# Shaping a nanobody against the thyroglobulin type-1 domain of IGFBP-5

The target is the thyroglobulin type-1 domain of human insulin-like growth factor-binding protein 5: QGPCRRHMEASLQELKASPRMVPRAVYLPNCDRKGFYKRKQCKPSRGRKRGICWCVDKYGMKLPGMEYVDGDFQC

The starting binder is a 121-residue nanobody: EVQLVESGGGVVQPGGSLRLSCAASGFTFRDYTMYWYRQAAGIERELIARIFPDGSTDYVDSVKGRFTISRDNSENTMYLQMNSLRAEDTGLYYCAAARMGAWGPLLKTYWGQGTLVTVSS

A model of the two together, with the target as the first chain:
Amino acid sequence: QGPCRRHMEASLQELKASPRMVPRAVYLPNCDRKGFYKRKQCKPSRGRKRGICWCVDKYGMKLPGMEYVDGDFQC
Amino acid sequence: EVQLVESGGGVVQPGGSLRLSCAASGFTFRDYTMYWYRQAAGIERELIARIFPDGSTDYVDSVKGRFTISRDNSENTMYLQMNSLRAEDTGLYYCAAARMGAWGPLLKTYWGQGTLVTVSS
């Protein structure tokens, strides 16, 4: 099973084990069909219409030279 | 100041071995997942192995059984033992670190400058 799918499952188990935890505190990664990370990752963010997005490799590691941006950008 | 300094690269014949080291400073080493990445010419750098704070490891298929990642938390050092080297293992090997459990905009990653490994006959 791919590393992103493993991360997603771990995050879901964390939510189940902590019934008082606010769901937005647990990041659910954006996985491709093979269970690896999509290049563009996004999560909801208070006060931001499109959330916060960043770029990763297929193992979830941030690539050098990539920055957080609010709005459109290419990874 | 955070520093990751790789060493141990060199020129080796196919079938040979090398041991790389990554000396870390400026952060709490035991709390970080440590990574080895490899970059061949004209190719995006790619993960080859990682080791978690608890000592567990992951490898990509192309290096399984040939490479062994390890860490020594008392020396703030990570290692990569590379055996049965092939020409396709040639590249710049980077040490990287990311904090366990940090994701998204809070994810802080650190990178070394790389050490060159050349496998040639």

Numbering runs sequentially along each chain and follows no antibody scheme. None of these nanobodies has been made or assayed; all structures and binding effects are computed.

The site combines a helix carrying target P3, R6, H7, S11 and E14, a strand carrying W54, and several loops, including D57 to P64. In the starting model, binder Y35, Y37, A98, T109 and W111 surround target M61, while binder L47 rests on target Y59. Each variant is compared with the template, the best design so far.

## CDR3 beside the target's K62 and W54

Binder L107 lies against target K62 and hydrogen-bonds to it through the backbone. What does L107E do?

Prediction: The variant ranks about the same, so the template stays. The glutamate has no steady partner, and the pose shifts. New contacts, such as binder Y37 with target L63, may offset the loss.

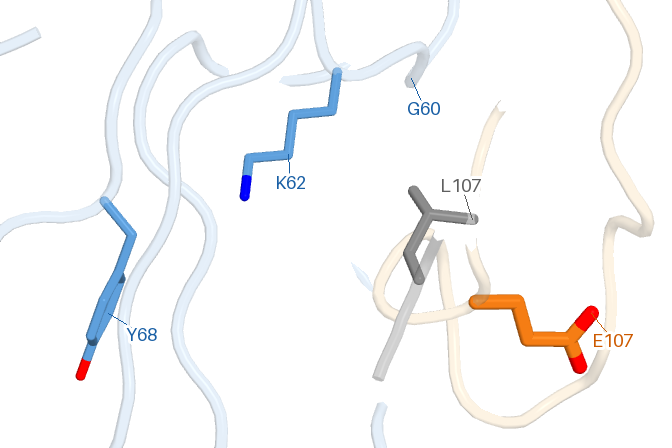
L107E with target G60, K62 and Y68, showing the old side chain in gray, the new one in orange and target residues in blue. Each close-up shows one of several predicted models, with close polar atoms joined by dashes; the discussion ignores those that don't recur across predictions.

Binder G104 only grazes target W54. How does G104D fare?

Prediction: The ranking hardly moves, and glycine stays. The modelled pose is too uncertain to show what the aspartate does.

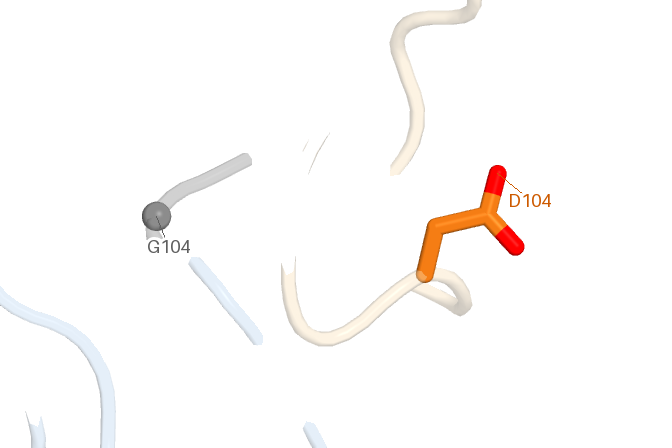
G104D, with the old binder overlaid on the new pose and no target residue near enough to draw.

## CDR2 facing P3 and Y59

Binder R50 makes only faint contact with target P3 and Y59. What follows from R50Y?

Prediction: Predicted affinity rises, and this variant becomes the template. The tyrosine packs against both residues, whose rings probably suit an aromatic partner better than a flexible, charged one. Binder F52 and S56 also engage target R6, and binder M100 meets target H7, although binder L107 loses its backbone hydrogen bond.

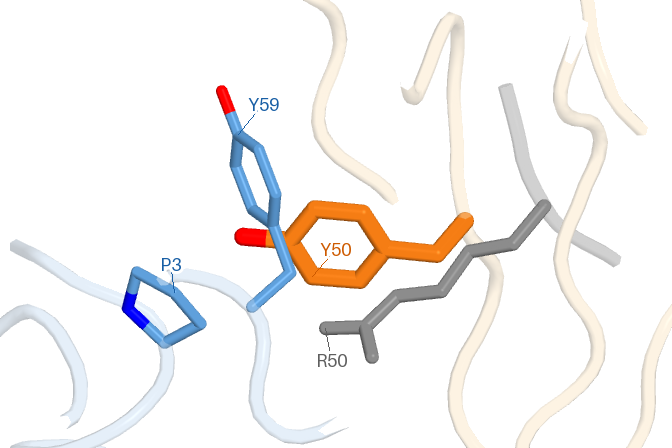
R50Y with target P3 and Y59.

## CDR3 near W54 and M61

Binder L106 just brushes target W54. What is the effect of L106P, which restricts the backbone?

Prediction: Predicted affinity is essentially unchanged, and leucine stays. The new proline and binder P105 both settle against target W54, but added contacts need not add up to a better design.

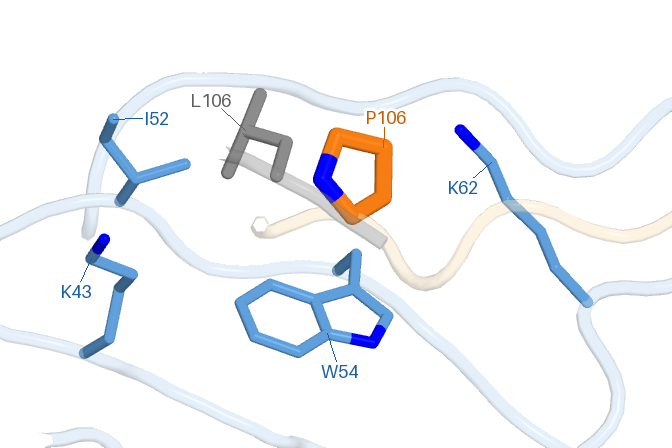
L106P with target K43, I52, W54 and K62.

Binder A97, at the base of CDR3, is just within reach of target M61. How does A97D compare?

Prediction: It ranks far worse and is discarded. No reliable pose emerges, so the reason is conjectural: a charge beside the nonpolar cluster around target M61 may be costly to bury.

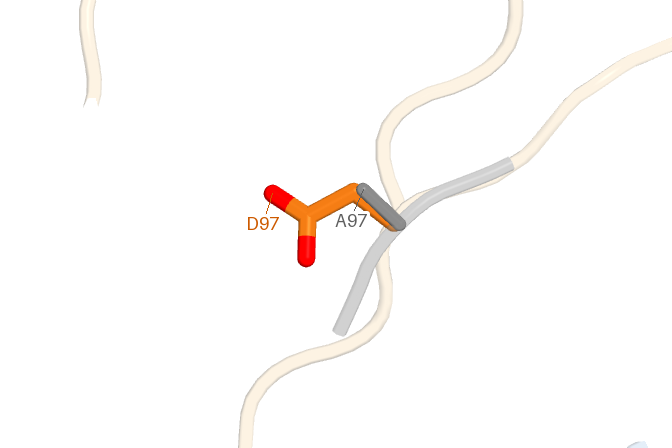
A97D, with the old binder overlaid on the new pose and no target residue near enough to draw.

Its neighbor, binder A96, also skims target M61. What happens with the larger, nonpolar side chain of A96I?

Prediction: The mutation is predicted to impair binding greatly, and alanine stays. The pose is uncertain, but a branched side chain may crowd the base of the loop.

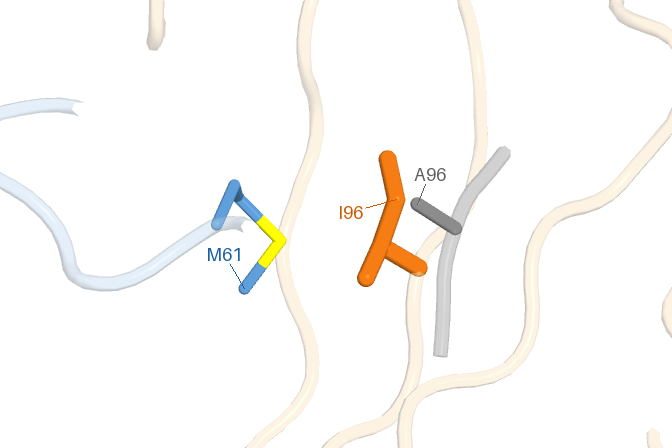
A96I with target M61.

## The margins of the interface

Binder D58, in CDR2, has no lasting contact with the target. Does removing its charge through D58T matter?

Prediction: The variant ranks level with the template and is not adopted. Threonine also finds no steady partner. Elsewhere contacts are traded: binder M100 gains target Y37, for example, while binder Y37 stops packing against target D57.

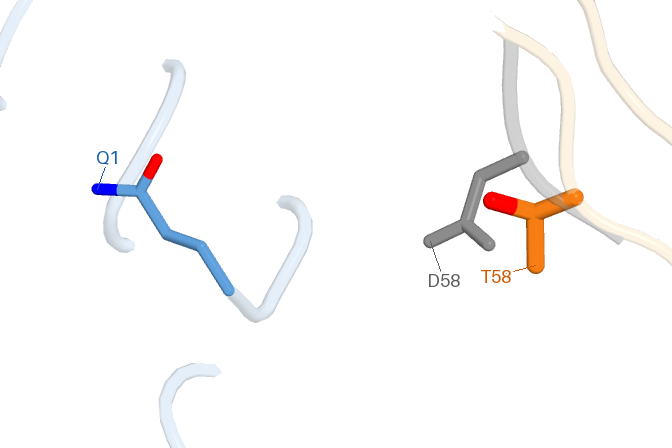
D58T with target Q1.

Binder K108, in CDR3, likewise lacks a steady target partner. What does the charge reversal K108E bring?

Prediction: Predicted affinity increases, and K108E joins R50Y in the template. The glutamate makes no steady contact either, so the contacts do not explain the gain.

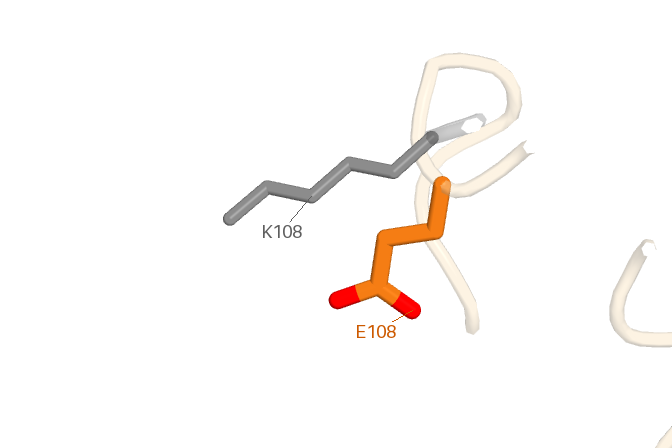
K108E, with no target residue near enough to draw.

## Across the CDR2 and CDR3 surface

In this template, binder W103 hydrogen-bonds to target E14 and lies against E14 and V26. What if W103G removes the side chain?

Prediction: Predicted affinity falls, and tryptophan stays. Glycine bonds to target E14 through its backbone, but the ring's packing is gone, and binder G101 loses its hydrogen bonds to target H7 and S11. Less buried surface and a floppier loop probably outweigh the contacts gained elsewhere.

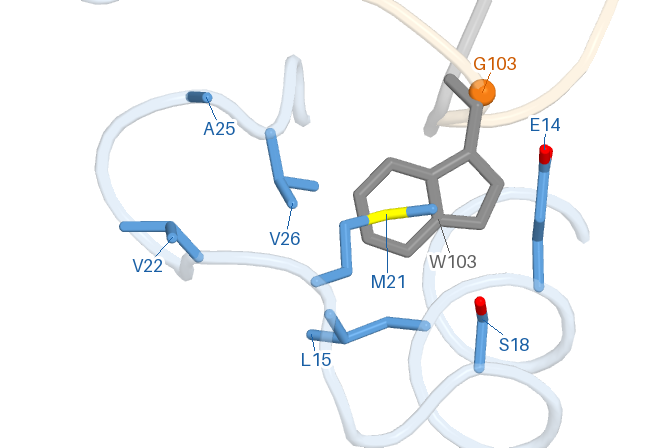
W103G with target E14, L15, S18, M21, V22, A25 and V26.

Binder L106 now rests on target Y27. Does moving its branch point with L106I make a difference?

Prediction: The ranking is much the same, so the template stands. Isoleucine keeps target Y27 and adds K43 and W54, while binder W111 loses target P64. As with proline, the position appears tolerant.

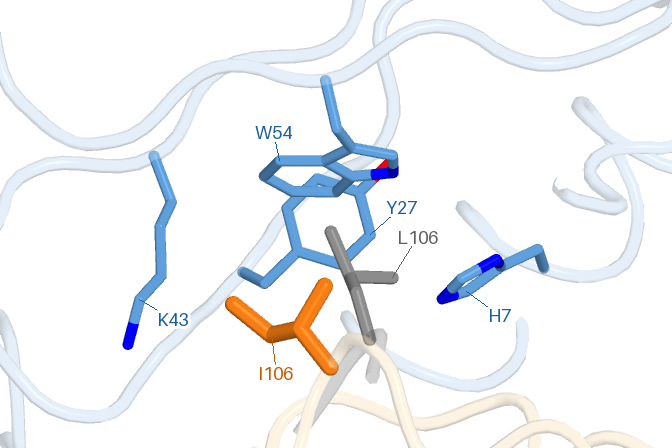
L106I with target H7, Y27, K43 and W54.

Binder Y50 sits against target P3 and Y59. How does the larger ring of Y50W fare?

Prediction: Predicted affinity decreases sharply, and tyrosine is retained. The variant has no dependable pose. With tyrosine ahead of both arginine and tryptophan, this spot may suit a single aromatic ring.

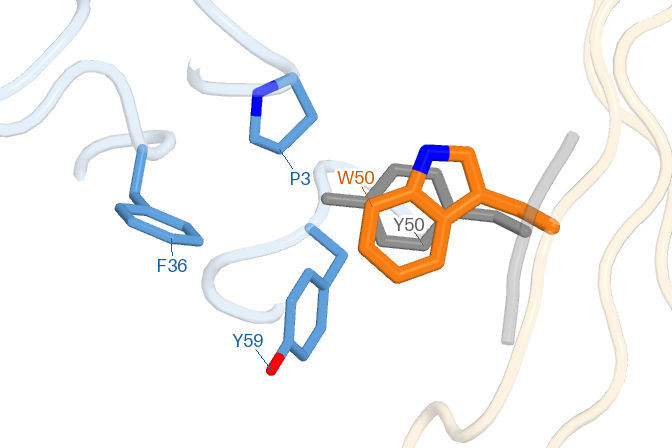
Y50W with target P3, F36 and Y59.

Binder W103 still touches target E14 and V26, with a hydrogen bond to E14. What does W103Y change?

Prediction: Predicted affinity holds about steady, and the template keeps tryptophan. Tyrosine packs against target M21 and V26 without the hydrogen bond. Taken with the glycine variant, this suggests that bulky packing matters more here than the particular ring.

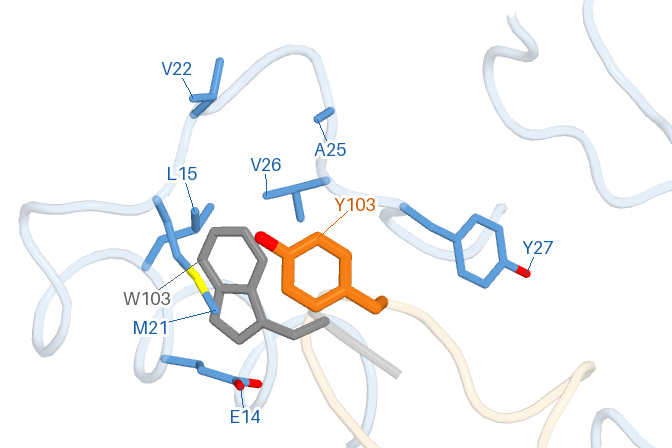
W103Y with target E14, L15, M21, V22, A25, V26 and Y27.

Binder E108 has no steady target contact. What happens when E108R makes the position positive again?

Prediction: The variant ranks about the same, and glutamate stays. Arginine has no steady partner either, and nearby contacts rearrange. Since it does about as well as glutamate, a simple preference for negative charge is unlikely to explain K108E.

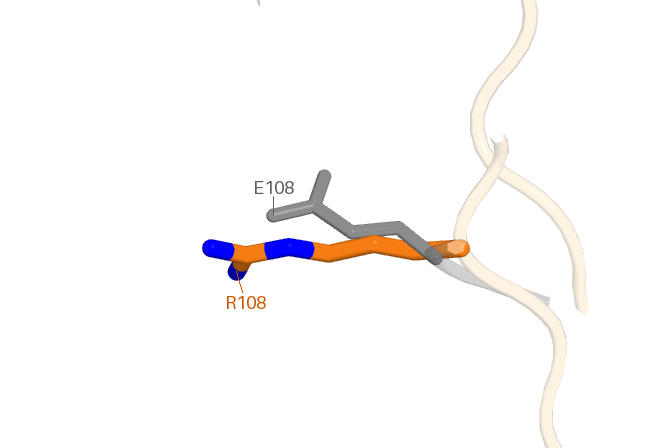
E108R, with no target residue near enough to draw.

Binder F52 leans on target P3 and R6 in the helix. What does adding a hydroxyl through F52Y do?

Prediction: The mutation is predicted to improve binding and enters the template. Tyrosine keeps only the packing with target R6. Binder R99 loses its salt bridge to target E14, and binder A102 loses hydrogen bonds to target S11 and Y27. These changes leave the improvement unexplained.

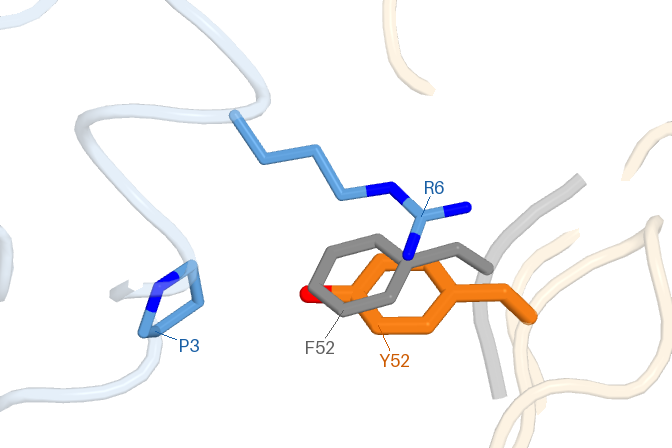
F52Y with target P3 and R6.

Binder A96 remains in marginal contact with target M61. How does A96I behave in a template that now includes K108E and F52Y?

Prediction: It ranks worse and is not kept. Isoleucine does pack against target M61, but binder T109 loses that same partner, and binder W111 and R45 lose target L63 and P64, respectively. Despite some gains elsewhere, the extra bulk seems to displace existing packing.

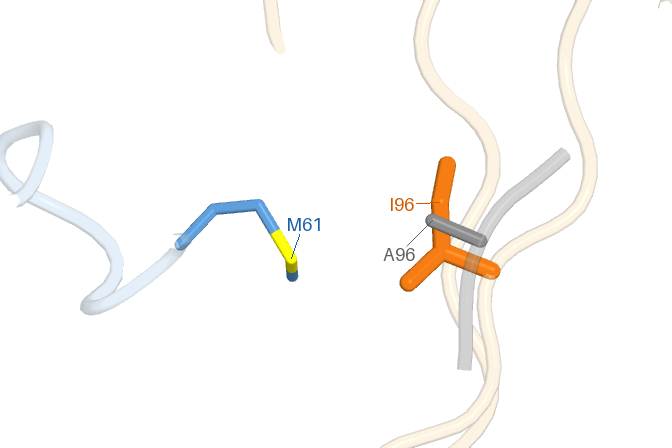
A96I with target M61.

## What this target wants from a binder

The best design, R50Y+F52Y+K108E, ranks far better than the start, and its interface is predicted with moderate confidence.

Its sequence is: EVQLVESGGGVVQPGGSLRLSCAASGFTFRDYTMYWYRQAAGIERELIAYIYPDGSTDYVDSVKGRFTISRDNSENTMYLQMNSLRAEDTGLYYCAAARMGAWGPLLETYWGQGTLVTVSS

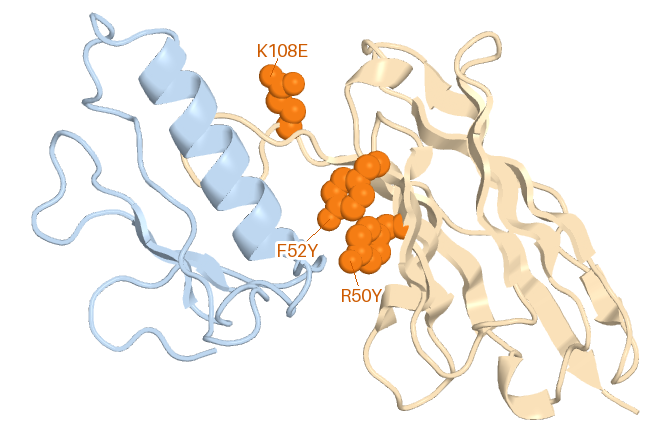
The whole final complex, with the target in pale blue, the binder in pale orange and side chains that differ from the start as orange spheres.

The predictions favor an aromatic and nonpolar cradle for target M61, built from binder Y35, Y37, A98, T109 and W111. Beside it, they favor keeping alanine at binder positions 96 and 97.

In CDR2, they favor tyrosine at 50, against target Y59, and at 52, against target R6. That arginine also forms a salt bridge with binder D54 and a hydrogen bond with binder S56. In CDR3, the backbone of G101 and A102 bonds to the target helix, while position 103 is best given tryptophan or tyrosine to cover target M21 and V26. Binder positions 106 and 107 tolerate the mutations tried, and glutamate outranks lysine at 108 for no evident structural reason.

The changes to avoid in the binder, according to these models, are branched bulk at 96, aspartate at 97, tryptophan at 50 and loss of the side chain at 103.